# Designing a minibinder against ribosomal protein bL17

The target is the bacterial large ribosomal subunit protein bL17.

Target sequence: MRHQKTTRTLGRPKAQREALMRNLAESLILHEAIETTRAKAKELRTFVEPLITKAKGGTLTDRRNLIKALYTDKAIVKLMDDLGPRYKDRNGGYTRILKIGFRPNDGAEKVRIELV

Starting minibinder sequence: DEARYIRRKIRELGRRNPEAGRILEELLDEYEEGKFSGADAEAILRQIRGLLDMDDEEDIEIAAENLQRIMESLKEQ

This is the structural model for those sequences.
Amino acid sequence: MRHQKTTRTLGRPKAQREALMRNLAESLILHEAIETTRAKAKELRTFVEPLITKAKGGTLTDRRNLIKALYTDKAIVKLMDDLGPRYKDRNGGYTRILKIGFRPNDGAEKVRIELV
Amino acid sequence: DEARYIRRKIRELGRRNPEAGRILEELLDEYEEGKFSGADAEAILRQIRGLLDMDDEEDIEIAAENLQRIMESLKEQ
């Protein structure tokens, strides 16, 4: 049986993935460390590190672009007022991923992703 | 009431996936206990509705735990 991957897979999994990434990014920004699966952490890194880089610019345009990517104003303030200045002398590499084990139910690898 | 609508949807999901339903019921209960308003309420409810559309129970569990932490952070304001 063959899936119609272009119409259904792209529309639904992409939207679900974007919502998940925004949720994880909010938590990582606000709490500076979260636990998730290895696959999700790697995807989250590619989503959140550009946001930190953008926050380093500190402009109103940067703020407006970050607002489009996230849900809460508290996360935007954290990015613009704390994380941007904190990493101003670093080019990328704002996160690290640490192995912490496996889930008992399905064996999915769990990791901790945190701000450096 | 948007929360009441969302609770009905959670119960419908719970008939197909009892564990996901339980997770989301607890999440909505926590939302209501927090008495959020304005932009915060809108942001939280949008995130809960996004979880209803997820196919993967693992994703729902992870996202729900993270949203709980977000709600705790918003209460500190």
């Amino acid at each position: 049986m063959r899936h119609q991957k272009t119409t259904r897979t792209l529309g639904r999994p992409k939207a679900q993935r974007e919502a998940l990434m925004r949720n994880l990014a909010e938590s990582l920004i606000l709490h500076e460390a979260i636990e998730t699966t290895r696959a999700k952490a790697k995807e989250l890194r590619t989503f959140v590190e550009p946001l930190i880089t953008k926050a380093k610019g500190g402009t109103l345009t940067d703020r407006r672009n970050l607002i489009k990517a996230l849900y809460t104003d508290k996360a935007i303030v954290k990015l613009m007022d704390d994380l941007g200045p904190r990493y101003k002398d670093r080019n990328g590499g704002y996160t690290r991923i640490l192995k912490i084990g496996f889930r008992p139910n399905d064996g999915a690898e769990k990791v901790r992703i945190e701000l450096v | 009431d948007e929360a009441r609508y969302i609770r009905r949807k959670i119960r419908e999901l719970g008939r197909r996936n009892p564990e996901a339903g339980r997770i989301l019921e607890e999440l909505l209960d926590e939302y209501e206990e927090g008495k959020f308003s304005g932009a915060d309420a809108e942001a939280i409810l949008r995130q809960i509705r996004g979880l209803l559309d997820m196919d993967d129970e693992e994703d729902i569990e992870i996202a729900a735990e993270n949203l709980q932490r977000i709600m705790e952070s918003l209460k500190e304001q």

All structures and binding effects described here are computed predictions that await testing by experiment.

## Helices 3 and 4 and their adjoining loops

The first step, D53N in binder helix 3, ranks better than the starting design and becomes the baseline. The starting design cannot be placed reliably on the target, whereas the variant docks with a backbone hydrogen bond between N53 and target Q16. Asparagine resembles aspartate in shape, so the benefit may come from removing a negative charge.

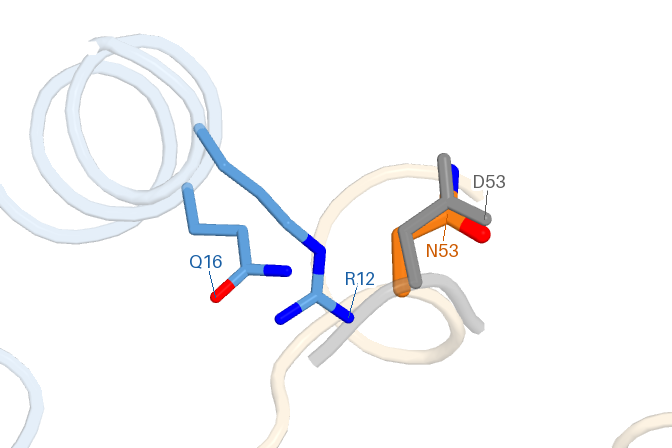
D53N is shown with target R12 and Q16, with the old side chain in gray, the new one in orange and target residues in blue. Dashes in these pictures mark polar contacts in a single prediction; the description keeps to bonds found in a majority of the models.

E76K, in the binder's C-terminal loop, ranks worse. E76 only grazes target K74, yet with lysine the binding mode becomes uncertain, possibly because the substitution brings like charges together.

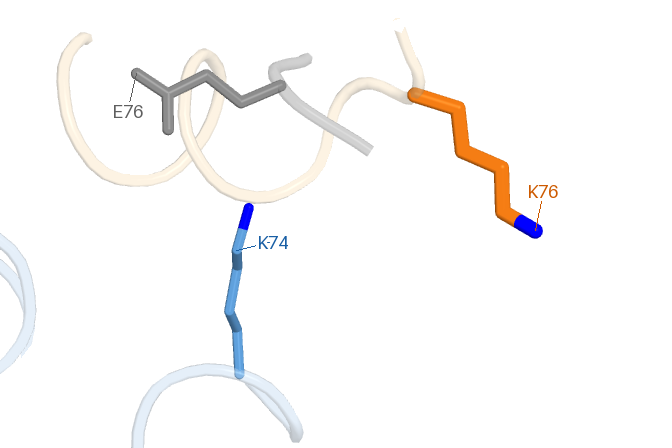
E76K is overlaid on the earlier design's pose, beside target K74.

In helix 4, E58W gives a poorer predicted binder. E58 packs against target R103 and forms a salt bridge with it, while lying near the similarly charged target D106. Tryptophan yields no dependable complex, suggesting that the salt bridge is worth more than any relief from repulsion.

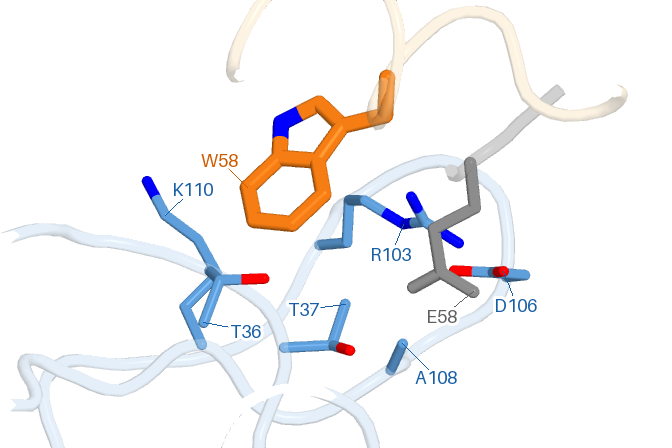
E58W is shown among target residues including T36, T37, R103 and D106.

The helix 3 substitution R46E ranks lower. R46 lies against target Y71, and the glutamate variant has no well-defined placement. A long, cationic side chain probably suits this aromatic ring better than a shorter, anionic one.

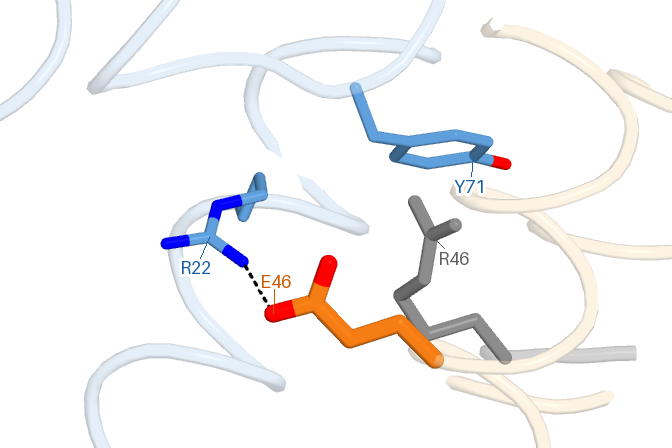
R46E is shown with target R22 and Y71.

One position along, Q47W is predicted to be damaging. Q47 also rests on target Y71. Although tryptophan can stack with tyrosine, no reliable docking emerges, perhaps because the rigid indole is too large for the space.

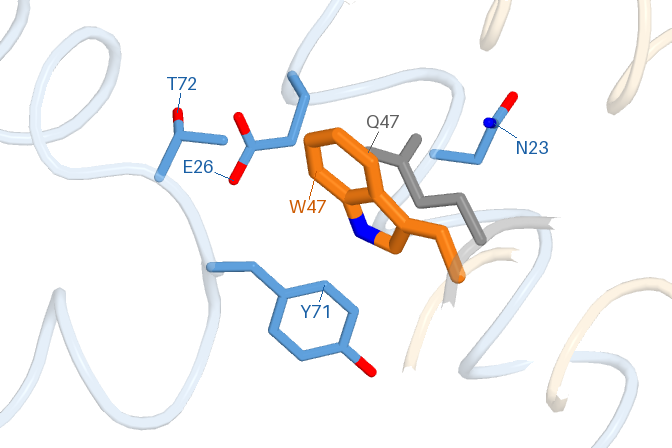
Q47W is shown with target N23, E26, Y71 and T72.

M54N, in the loop between helices 3 and 4, ranks far worse. Methionine covers A19 and L20 on a target helix, and with asparagine the complex is no longer convincingly modelled. A short, polar amide is presumably a poor partner for this nonpolar patch.

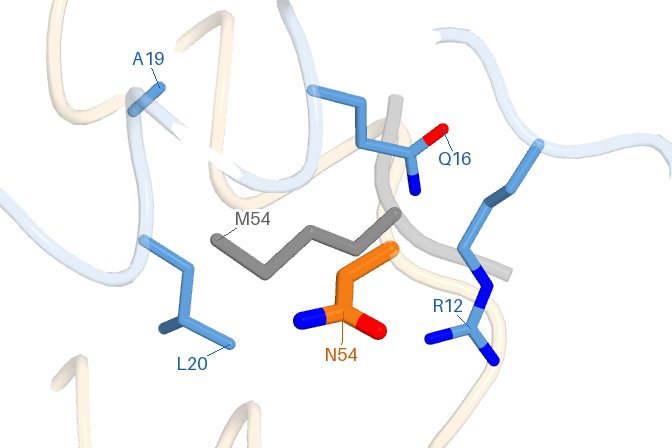
M54N is shown with target R12, Q16, A19 and L20.

Near the end of helix 4, S73L ranks lower. S73 forms a hydrogen bond to target H31 and a backbone hydrogen bond with target K74. Leucine removes the hydroxyl and adds bulk, either of which could explain why the binder's position becomes unclear.

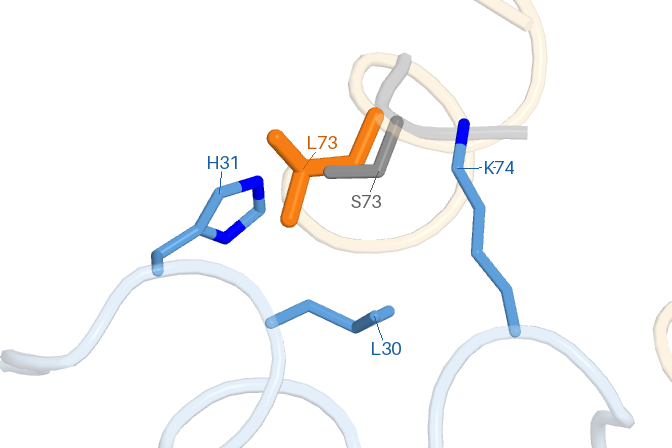
S73L is overlaid on the earlier design's pose, with target L30, H31 and K74.

## Binder position 47 and target Y71

Q47I, made on a baseline that carries only D53N, ranks far better and is retained. Isoleucine packs against target Y71 as glutamine does, but its branched hydrocarbon plausibly complements the ring without burying a polar group. Helix 4 also adjusts: binder N66 gains a hydrogen bond to target S27, while binder I70 loses its packing there. The advantage may therefore extend beyond the substituted site.

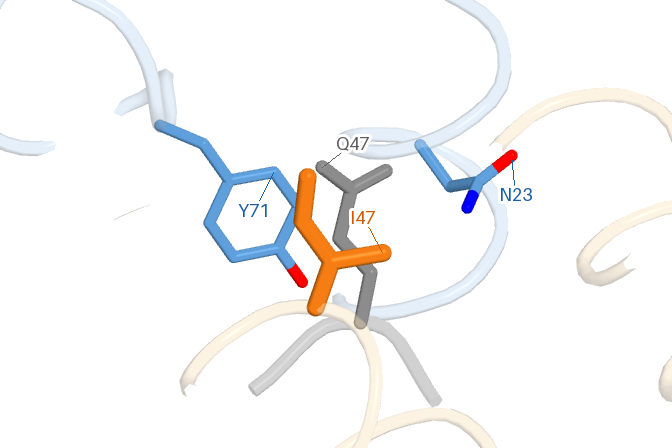
Q47I is shown with target N23 and Y71.

I47M is predicted to be tolerated, ranking about the same, and the baseline keeps isoleucine. Methionine preserves the contact with target Y71, consistent with a preference for medium-sized nonpolar side chains. Elsewhere, binder I70 regains target S27, binder R69 loses its hydrogen bond to the backbone of target A33, and binder S73 stops packing against target L30.

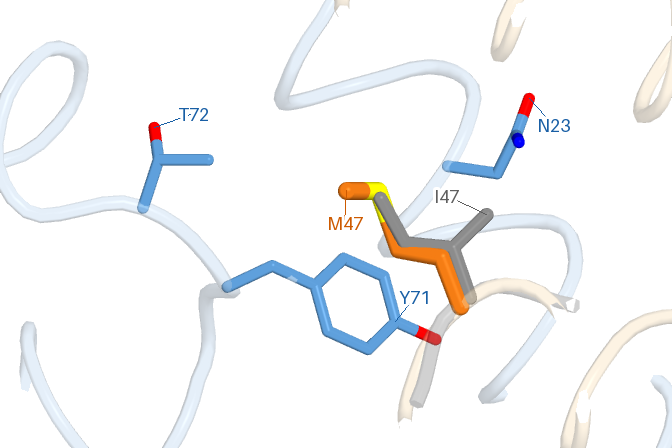
I47M is shown with target N23, Y71 and T72.

I47E makes a far poorer predicted binder. The packing against target Y71 gives way to an unresolved binding mode. Since glutamate is close to methionine in length, its charge is a likelier cause than its size.

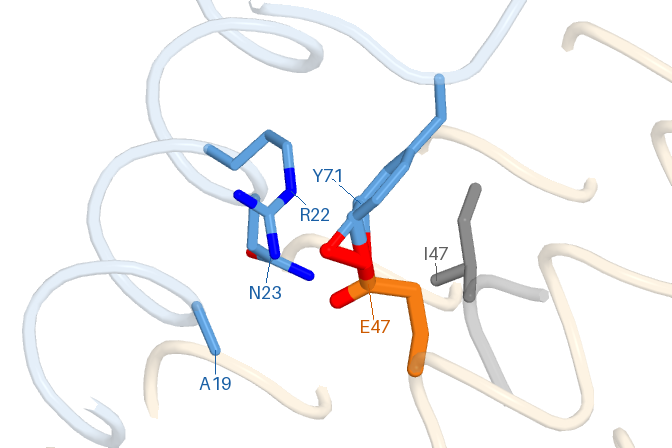
I47E is shown with target A19, R22, N23 and Y71.

## The target surface around N23 and D73

In helix 4, N66F ranks far lower. N66 hydrogen-bonds to both the backbone and side chain of target N23 and to target S27, and it packs against target L24. Phenylalanine cannot reproduce this polar network, which probably explains why the variant finds no settled position.

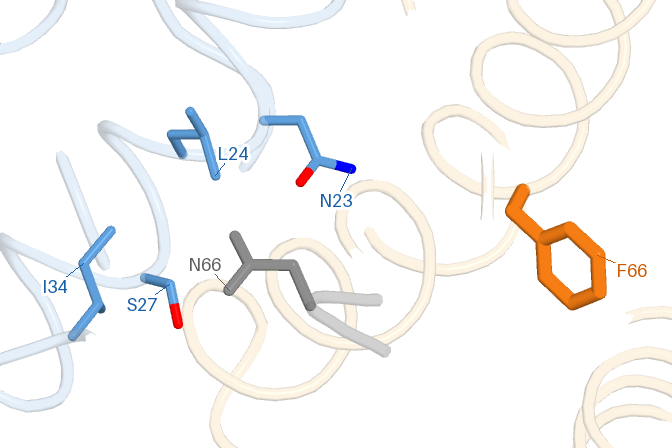
N66F is overlaid on the earlier design's pose, with target N23, L24, S27 and I34.

A turn earlier in the same helix, A63H is predicted to be highly damaging. A63 makes a backbone hydrogen bond with target N23, while the histidine variant cannot be docked with confidence. The backbone contact alone does not explain this result, though a rigid, polar ring may fit the site badly.

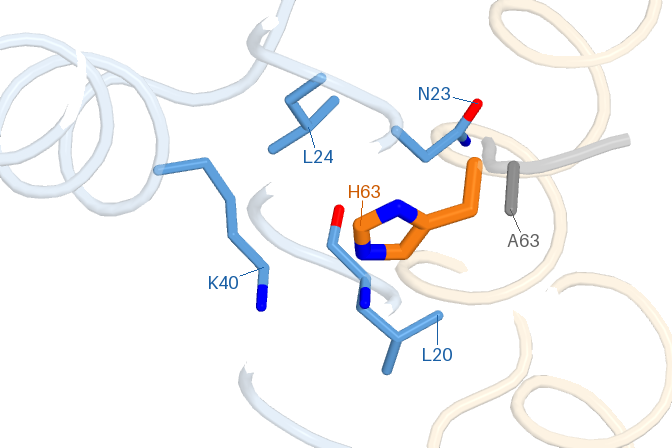
A63H is shown with target L20, N23, L24 and K40.

A39R, in helix 3, ranks about level with the baseline and is not kept. Alanine scarcely reaches target D73, whereas arginine packs against it and forms a salt bridge. Binder D40 gains a hydrogen bond to the backbone of target D73 but also approaches its negative charge. Binder D55 gains a backbone hydrogen bond with target Q16, and binder E58 is no longer close to target D106. These mostly attractive changes bring no net predicted gain, perhaps because polar contacts must compete with water.

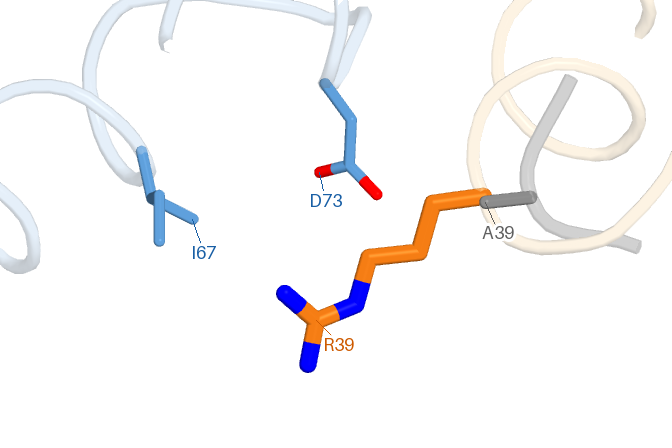
A39R is shown with target I67 and D73.

Further along helix 3, G50F ranks far worse. Glycine makes only marginal contact with target A19. Phenylalanine packs against target A19 and Y71, but binder N66 loses a hydrogen bond to target N23. The ring may act as a wedge, making local contacts at the expense of the neighbouring helix's fit.

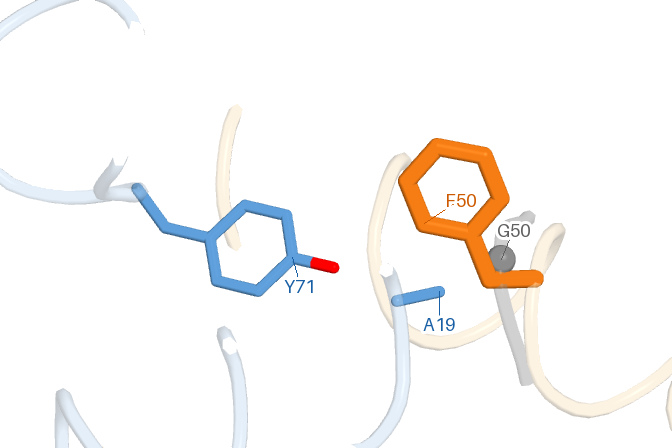
G50F is shown with target A19 and Y71.

With N66Y, the design is a far poorer predicted binder. In place of the asparagine's hydrogen bonds to target N23 and S27, there is no trustworthy bound arrangement. Tyrosine fares like phenylalanine despite its hydroxyl, suggesting that the position needs compactness as well as polarity.

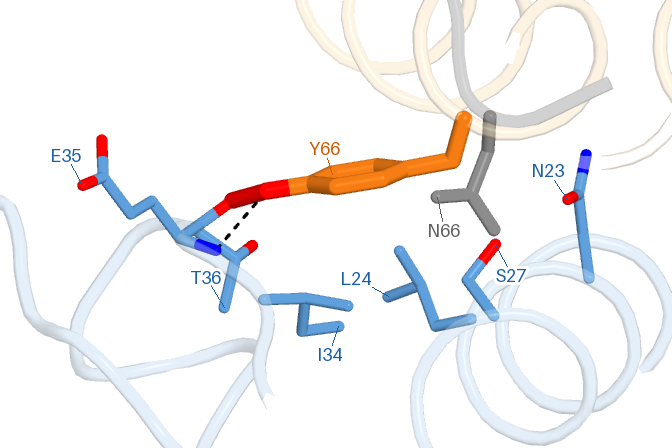
N66Y is shown among target residues including N23, L24, S27 and I34.

## The contact with target H31 and A33

R69S, in helix 4, ranks far lower. Serine keeps the packing and backbone hydrogen bond with target H31 but lacks the arginine's hydrogen bond to the backbone of A33, in a target strand. Binder S73 also loses its packing against target L30. Both losses occur without penalty in I47M, so they do not fully explain the outcome, and the length or charge of arginine may matter in itself.

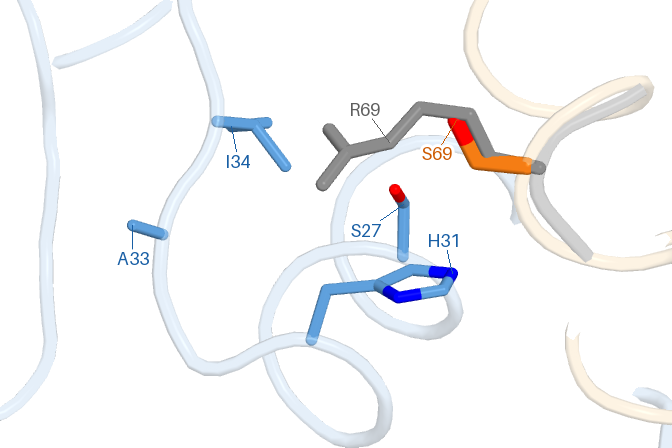
R69S is shown with target S27, H31, A33 and I34.

## The target patch at Q16, A19 and L20

A63M ranks higher and enters the baseline. Methionine keeps the backbone hydrogen bond with target N23 and adds packing against target A19, L20 and N23. Binder M54 gives up target A19 and L20 and rests against target Q16 instead. The contrast with histidine suggests that position 63 accepts a larger side chain when it is flexible and nonpolar.

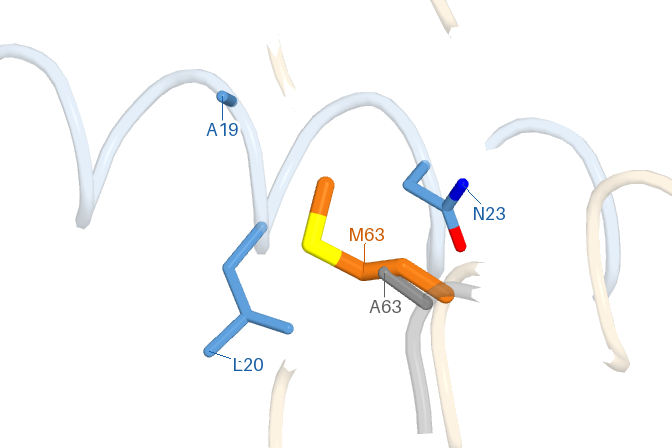
A63M is shown with target A19, L20 and N23.

In the next step, M54G is predicted to be strongly damaging. Where methionine packs against target Q16, glycine hardly makes contact, and binder S73 loses its packing against target L30. M54 thus appears to matter even with binder M63 covering the nonpolar patch, either through its own packing or because glycine makes the loop too mobile.

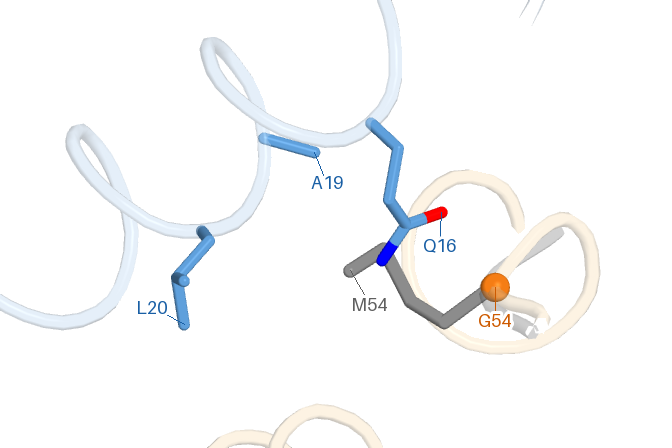
M54G is shown with target Q16, A19 and L20.

## The interface as a whole

The best design carries Q47I, D53N and A63M. It ranks far better than the starting design, and its interface is predicted with confidence.

Final minibinder sequence: DEARYIRRKIRELGRRNPEAGRILEELLDEYEEGKFSGADAEAILRIIRGLLNMDDEEDIEIMAENLQRIMESLKEQ

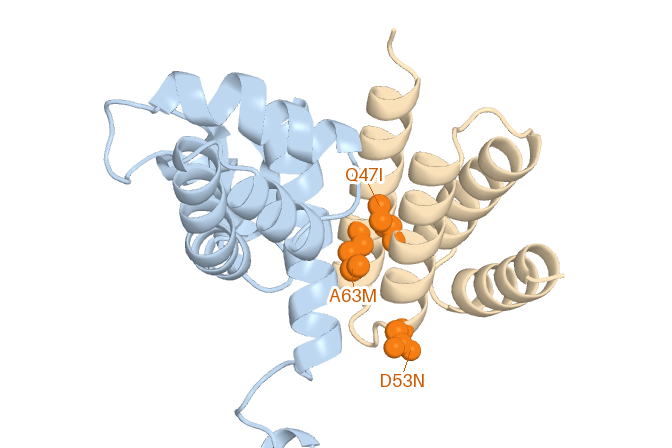
The whole final complex is shown with the target in pale blue, the binder in pale orange and the side chains that differ from the start as orange spheres.

The predictions favor a binder that meets two parts of bL17 with nonpolar, non-aromatic side chains. Target Y71 is best served by isoleucine or methionine at binder position 47, with arginine alongside at 46. The target helix bearing Q16, A19 and L20 favors methionines at binder positions 54 and 63, with neutral asparagine preferred to aspartate at 53.

Along binder helix 4, the predictions also favor specific polar residues: glutamate at 58 for salt bridges with target R103 and K40, a compact asparagine at 66 against target N23 and S27, arginine at 69 against target H31, and a small serine at 73 beside target L30 and K74. Binder D59 forms salt bridges with target R12 and K40, and binder A43, I62, I70 and L74 add packing, although no step tests their contributions.

The changes to avoid, according to the predictions, are bulky rings at binder positions 47, 50, 58, 63 and 66, negative charge at 46 or 47, shorter side chains at 54 or 69, leucine at 73 and lysine at 76. Extra contacts alone, such as a salt bridge from position 39, do not ensure a better predicted binder.